Minibinder design against an ASCH domain-containing protein from Fibrobacteraceae

The starting design is a helical, 87-residue minibinder that lays its second helix across the target, an ASCH domain-containing protein from Fibrobacteraceae. Every structure and effect described here is computed by structure prediction, and no binding has been measured.

Target sequence: MKTLTLSLKKQWFDKIKSGEKKEEYRENSEYWQRRLYRSMDANDAEFKNFDRLVFTLGYPNAGDKERRLVFKNPRIRIGTGRPEWGAEPGKQYFVITWED

Starting binder sequence: SLEEEALELMREQGLKSDKFQMNVYTSIYKDRKAGMTEAEIREKMTKRILRQAARKRAKAAGKSPEEVKAAAVAAAGPPTPDEDNDQ

Predicted complex (target, then binder):
């Protein structure tokens, strides 16, 4: 089982927990490239496959279920995001979606 | 959109990399913010995609790094600095 774990600020954690926010955004930085692509070779780099997505509020201790949201089958795509969910208009992101 | 045109050309050229797609889409966004016209961006992105396809073919044929560079230039002229990310 491969898990993608992402930390969130409270406002976004709460909106995902409520079901309002349906996708998460990450910048096209080297850090996220190394975490999300299978390879850094521009000719062969496809996205990694993850089975599980975990959002955390800050960096909670291992048993803290109140500060975790767990989802299945995250998908990663390239696209723009919604400004009401923290995206800069027109900017390209790694866009992460999930199954409930 | 330019992004849809770019993706179509990438697929036509056999380029399937998510990383290369993000590189091109990010450049389109930056070029729009810098005030380039849609026509200028289309020309730049088209040449970039053709150069990358030529690099891929040359690498698959076992060509040296210098020959790979020459193949890109032969396909669509000299690269731009954006293409430093396409390695």
């Amino acid at each position: 089982m491969k898990t993608l774990t992402l930390s969130l600020k409270k406002q976004w954690f709460d909106k995902i927990k409520s079901g309002e926010k349906k996708e998460e955004y990450r910048e096209n930085s080297e850090y996220w490239q190394r975490r999300l692509y299978r390879s850094m070779d521009a000719n062969d780099a496809e996205f990694k496959n993850f089975d599980r997505l975990v959002f955390t509020l800050g960096y909670p201790n291992a048993g803290d279920k109140e500060r975790r949201l767990v989802f299945k089958n995250p998908r990663i795509r390239i696209g723009t995001g919604r400004p009401e969910w923290g995206a800069e208009p027109g900017k390209q992101y790694f866009v992460i979606t999930w199954e409930d | 959109s330019l992004e849809e045109e770019a993706l179509e050309l990438m697929r036509e050229q056999g380029l399937k990399s998510d990383k290369f797609q993000m590189n091109v889409y990010t450049s389109i966004y930056k070029d729009r913010k810098a005030g380039m016209t849609e026509a200028e961006i289309r020309e730049k992105m088209t040449k970039r995609i053709l150069r990358q396809a030529a690099r891929k073919r040359a690498k698959a044929a076992g060509k040296s790094p210098e020959e790979v560079k020459a193949a890109a230039v032969a396909a669509a002229g000299p690269p731009t600095p954006d293409e430093d990310n396409d390695q």

Binder residues S17, D18 and K19 meet the target loop running from Y37 to F47, which binder Q52 and Q87 also reach. Further along helix 2, M22 rests against target N28, I78, Y93 and F94, while Y29 and K33 face the target loop around E88. This design is the first baseline, and any candidate that improves on the baseline replaces it.

1. K59R changes a helix 3 lysine that only grazes target N43. The substitution is predicted to strengthen binding and enters the baseline. R59 hydrogen-bonds to N43, probably helped by arginine's reach and extra donors. Binder S17 also gains contact with target D44, although the salt bridge from binder K33 to target E88 disappears.

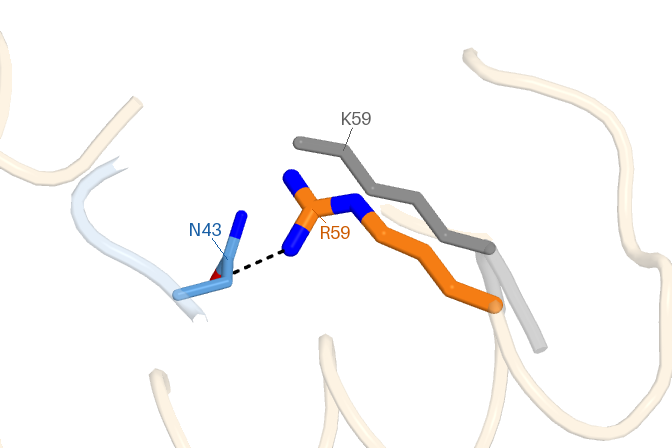
K59R beside target N43, with the old side chain in gray, the new one in orange and target residues in blue. Here and below, any dashes link polar atoms that lie close in one sampled model; the description keeps to bonds found in a majority of the models.

2. M22L replaces the methionine lying against target N28, I78, Y93 and F94. This candidate is predicted to weaken binding. Leucine trades Y93 for Q92, and the contacts of binder residues 17 to 19 rearrange. Its shorter, branched shape may fit this largely hydrophobic patch less well.

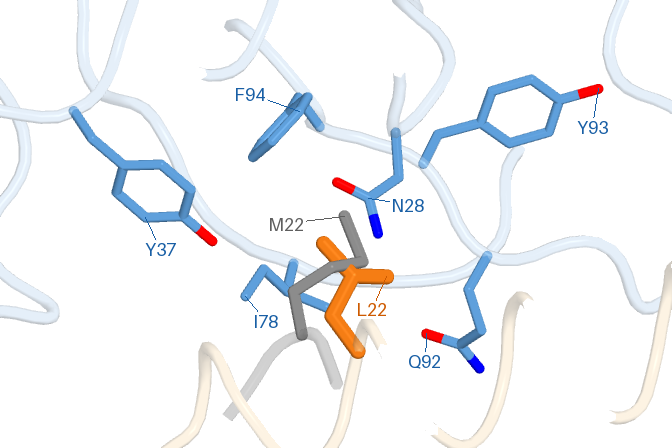
M22L among target N28, I78, Y93 and F94.

3. D18A, F20M and D86H come together. D18 touches target Y37 and E46 and hydrogen-bonds to the backbones of A45 and F47; F20 and D86 merely brush the target near A42. The combination is predicted to weaken binding greatly. A18 loses E46 and the F47 hydrogen bond, while M20 and H86 make no lasting contact. Alanine may underfill its site, but its share of the loss is unknown.

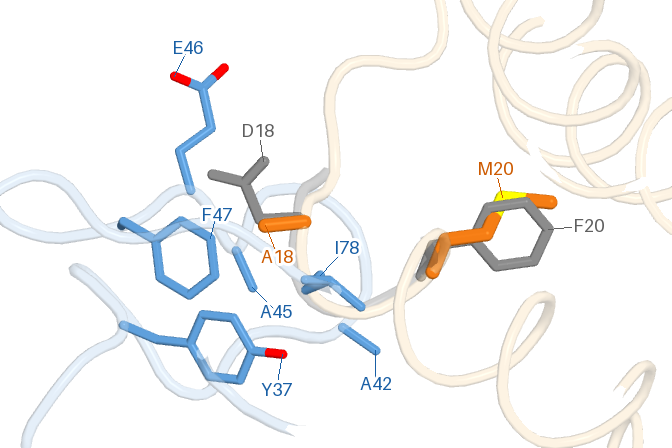
D18A and F20M near target Y37, A42, E46 and F47.

4. K16R, Y29L and Q52Y alter a lysine skimming target E46, a tyrosine against G90 and K91, and a glutamine hydrogen-bonded to N43. Together they are predicted to weaken binding sharply. The binder has no reliable placement, so no new contacts can be read and no single substitution blamed.

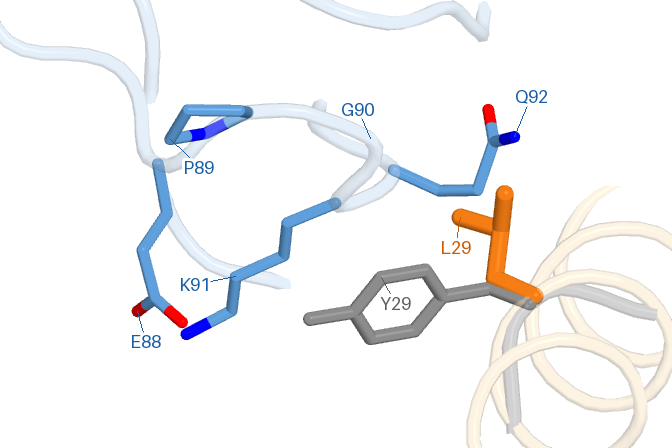
Y29L, overlaid on the earlier pose, beside target E88 to Q92.

5. Y25P replaces a helix 2 tyrosine resting on target I78 and Q92. It is predicted to weaken binding severely, and no dependable complex emerges. Proline removes the aromatic surface and a backbone hydrogen-bond donor in mid-helix, so it probably disturbs the main binding element.

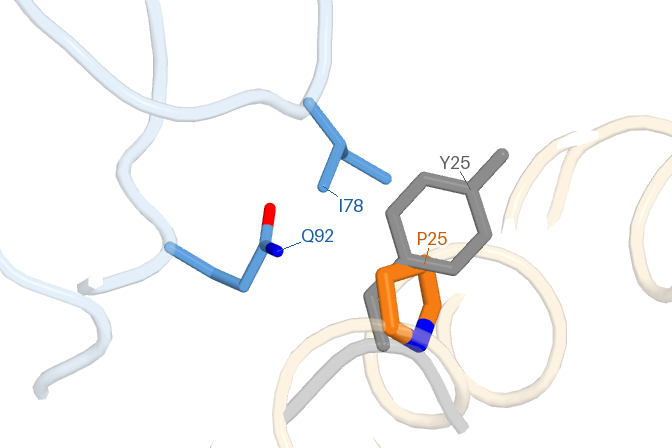
Y25P, overlaid on the earlier pose, with target I78 and Q92.

6. Y29E puts an acid in place of the ring touching target G90 and K91. The candidate is predicted to strengthen binding and becomes the baseline. E29 lies against K91 and Q92 and hydrogen-bonds to the Q92 backbone, while binder E3 also bonds to Q92. These polar links plausibly explain the gain.

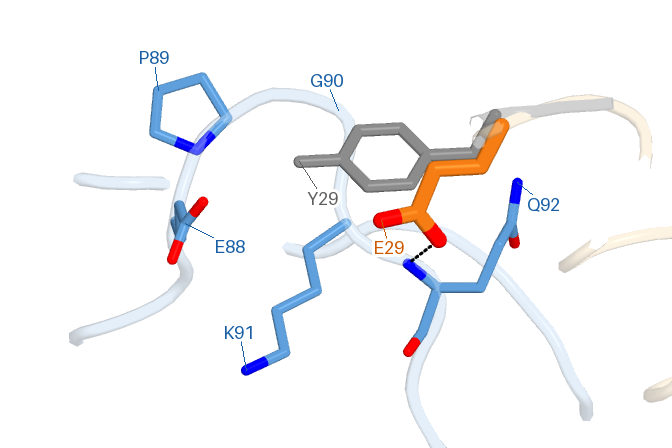
Y29E alongside target E88 to Q92.

7. E29L exchanges that glutamate, which touches target K91 and Q92, for a hydrophobic side chain. Alone, it is predicted to weaken binding substantially, leaving the binder's position uncertain. Leucine offers neither a side-chain hydrogen bond nor a broad ring, which may leave it little hold on this polar loop.

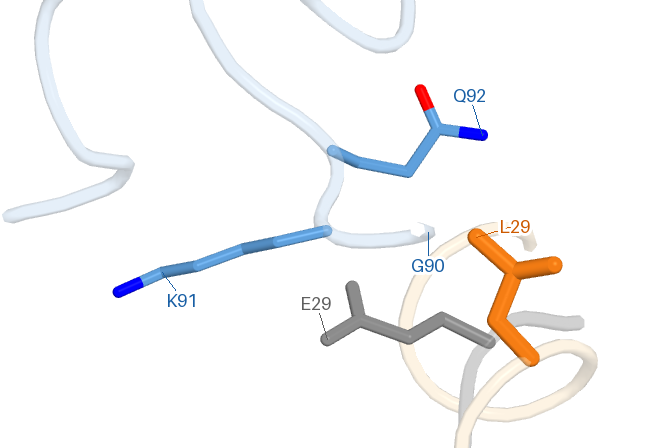
E29L next to target G90, K91 and Q92.

8. M45F changes a helix 3 residue with no persistent target contact. The substitution is predicted to weaken binding. F45 also stays clear of the target, yet binder E29 no longer lies against target Q92. An effect through the binder's own packing is possible, but the contacts do not establish one.

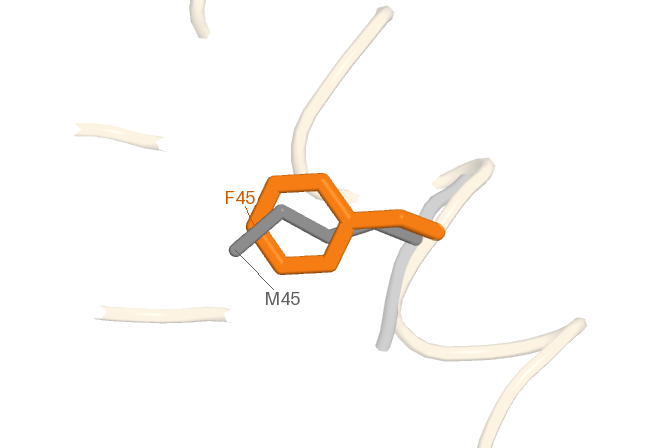
M45F, with no target residue close enough to draw.

9. E3A, M22R and T26V affect the glutamate bonded to target Q92, the methionine at the I78 patch, and a threonine touching Q92. The set is predicted to weaken binding heavily, and the complex cannot be modelled with confidence. A charge against the hydrophobic patch is a plausible cause, though M22R is not isolated.

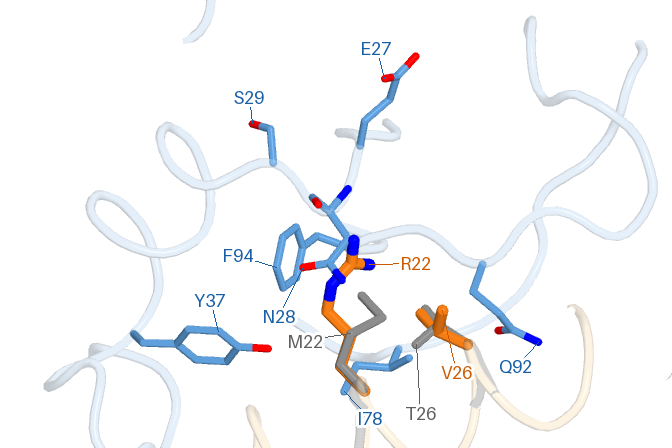
M22R and T26V, overlaid on the earlier pose, near target N28, I78, Q92 and F94.

10. Q21W enlarges a helix 2 residue that leans on target I78. This is predicted to weaken binding. The binder shifts, W21 makes only glancing contact with Q92, and the hydrogen bond from binder E3 to Q92 is lost. The indole may be too bulky for the original arrangement.

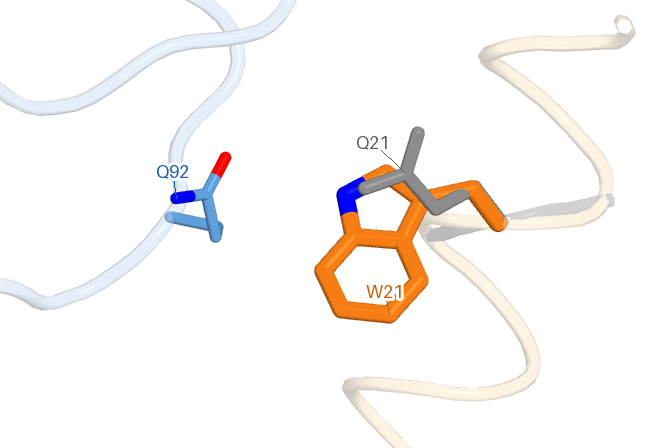
Q21W near target Q92, with the old binder overlaid on the new pose.

11. Q21E, M22F and E29L change the residues against target I78, the surrounding hydrophobic patch, and K91 and Q92, respectively. Predicted binding is essentially unchanged, and the baseline stays. E21 leaves I78, F22 keeps methionine's partners and adds Q92, and L29 retains only K91. The damage from E29L alone thus appears to depend on context; the larger F22 may compensate here.

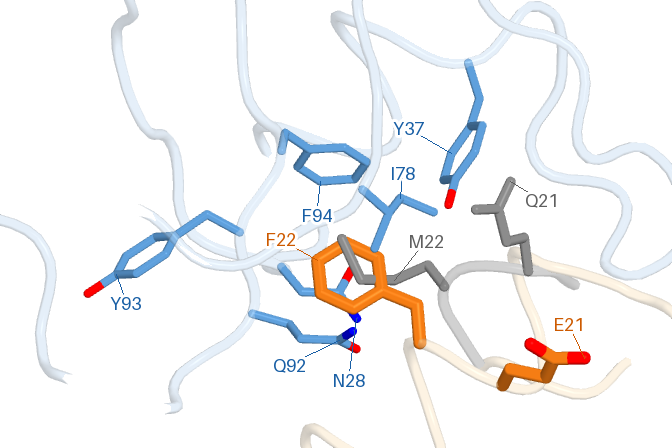
M22F and Q21E with target N28, I78, Q92, Y93 and F94.

12. K19L, Y25Q and E29H are combined. K19 touches target Y37, M40, A42 and A45; Y25 covers I78 and Q92; E29 meets K91 and Q92. The candidate is predicted to weaken binding markedly. L19 adds Q33 and H29 bonds to E88 and the G90 backbone, but Q25 loses I78, and neither residue 18 nor 19 keeps its backbone bond to A45. Those losses may outweigh the additions.

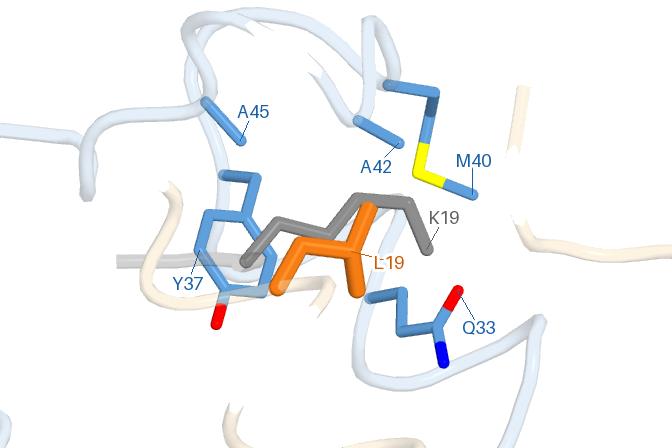
K19L among target Q33, Y37, M40, A42 and A45.

13. K19R keeps the charge of the lysine that lies along target Y37, M40, A42 and A45 and bonds to A45 through its backbone. It is predicted to weaken binding drastically, with no trustworthy placement of the binder. Positive charge alone seems insufficient, and the broad guanidinium may not fit this loop.

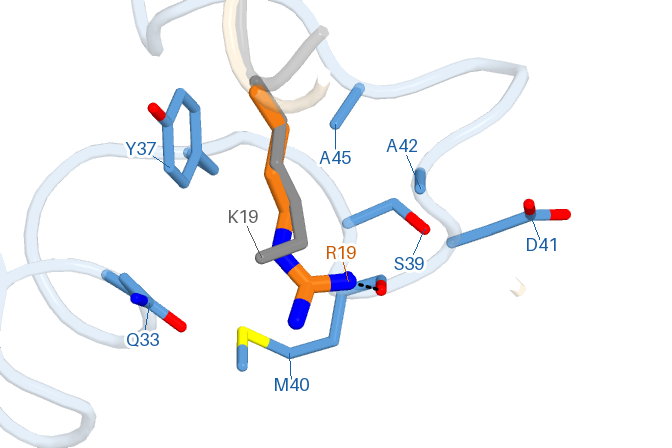
K19R with target Q33, Y37, M40, A42 and A45.

14. D18V, E29W and P81D replace the aspartate against target Y37, A45, E46 and F47, the glutamate at K91 and Q92, and a helix 5 proline away from the interface. The trio is predicted to strengthen binding, and all three are carried forward. V18 gives up the F47 hydrogen bond but keeps its neighbors and the A45 backbone bond. W29 covers G90 and K91, while D81 stays off the target. Binder T26 regains its bond to target N28, and K33 its salt bridge with E88. Valine may suit the aromatic surroundings and avoid repulsion from E46, but credit cannot be divided.

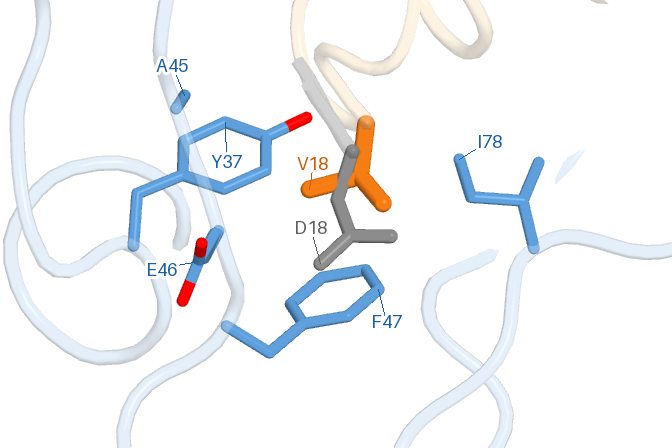
D18V beside target Y37, A45, E46 and F47.

15. K16E, S17W and M22F alter a lysine grazing target A45, the serine bonded to the A42 and A45 backbones, and the methionine at the I78 patch. They are predicted to weaken binding by a wide margin. E16 is clear of the target, W17 touches only N43, and binder V18 loses A45, E46 and F47. Since F22 makes the same contacts as in candidate 11, disruption around residue 17 is the likelier cause.

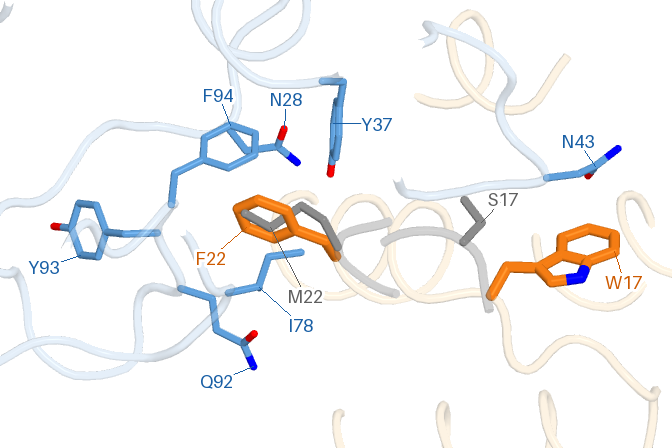
M22F and S17W with target N28, N43, I78, Y93 and F94.

16. S17N, V18L and T26S modify the serine bonded to target A42 and A45, the valine against Y37, E46 and F47, and the threonine bonded to N28. This group is predicted to weaken binding. S26 preserves its bond, but N17 and L18 both lose A45, and binder Q52 and R59 release target N43. The larger residues probably unseat this end of the interface.

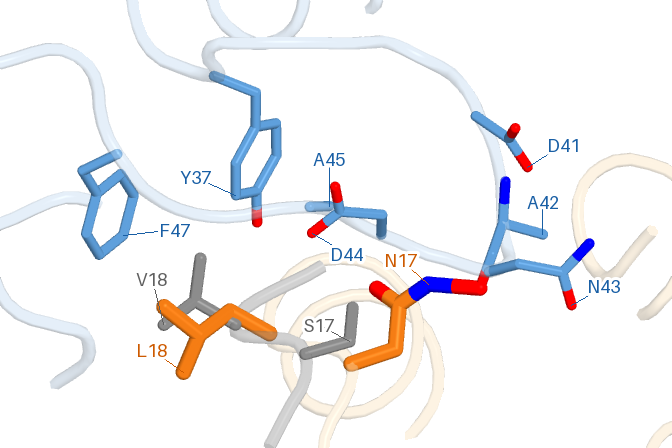
V18L and S17N near target Y37, A42, N43, A45 and F47.

17. K19V shortens and neutralizes the side chain touching target Y37, M40, A42 and A45. It is predicted to weaken binding. Valine keeps the same partners, while the salt bridge from binder K33 to target E88 goes and binder E3 bonds to Q92. These contacts do not clearly explain the decline.

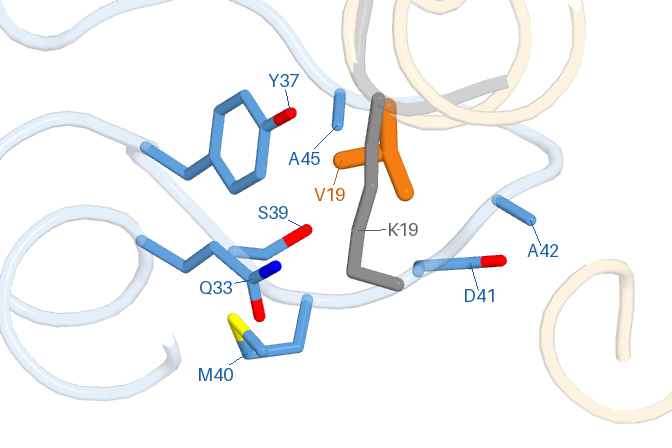
K19V among target Y37, M40, A42 and A45.

18. V18P, W29Y and N85D change the valine whose backbone bonds to target A45, the tryptophan over G90 and K91, and an asparagine brushing A42. Jointly they are predicted to weaken binding. Y29 adds a hydrogen bond to E88 and D85 stays peripheral, but binder T26 loses its bond to target N28. P18 lacks an amide hydrogen and loses the A45 bond, a likely contributor.

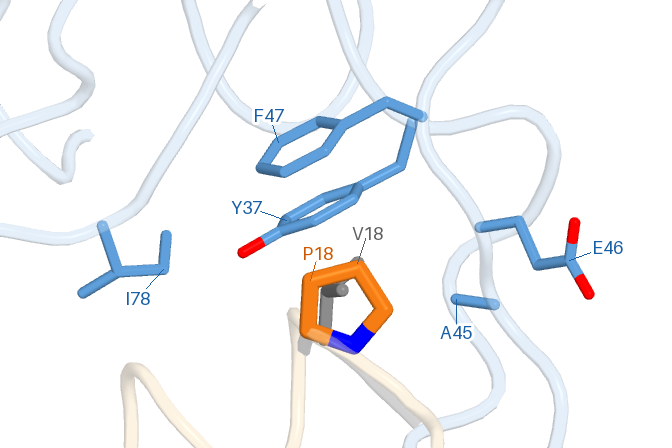
V18P beside target Y37, A45, E46 and F47.

Candidate 14 is the best design overall, differing from the start by D18V, Y29W, K59R and P81D. Its interface is modelled with confidence, and it is predicted to bind far more strongly than the starting design.

Final binder sequence: SLEEEALELMREQGLKSVKFQMNVYTSIWKDRKAGMTEAEIREKMTKRILRQAARKRARAAGKSPEEVKAAAVAAAGPPTDDEDNDQ

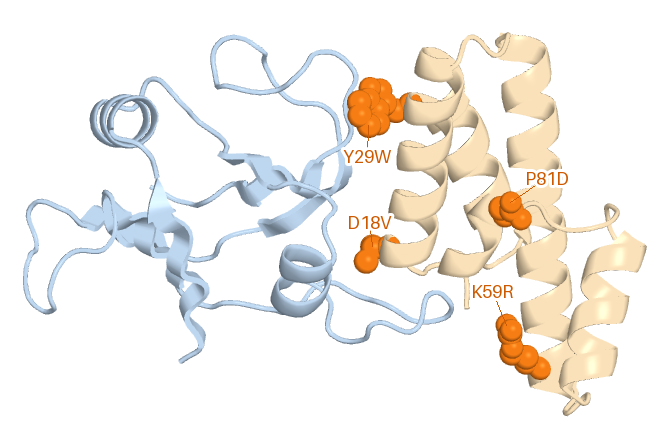
The final complex, with the target in pale blue, the binder in pale orange and side chains that differ from the start as orange spheres.

The predictions favor a close fit between binder residues 17 to 19 and the target's Y37 to F47 loop. That means a small hydrogen-bonding serine at 17, a compact valine at 18 with its backbone bonded to target A45, and lysine at 19 in preference to arginine or valine. Binder Q52 and R59 supply long polar side chains for target N43.

Along helix 2, the predictions favor methionine at 22 against target I78, Y93 and F94, flanked by binder Q21 and Y25, with a hydroxyl at 26 for target N28. Position 29 accepts either a glutamate that bonds to target Q92 or a broad ring over G90 and K91, the latter accompanied in the best design by binder K33 pairing with target E88.

They disfavor proline in helix 2, bulk at 21, leucine at 22, and leucine as a lone substitution at 29. Larger residues at 17 and 18 and a charge at 22 also look risky, although those appear only in combination with other substitutions.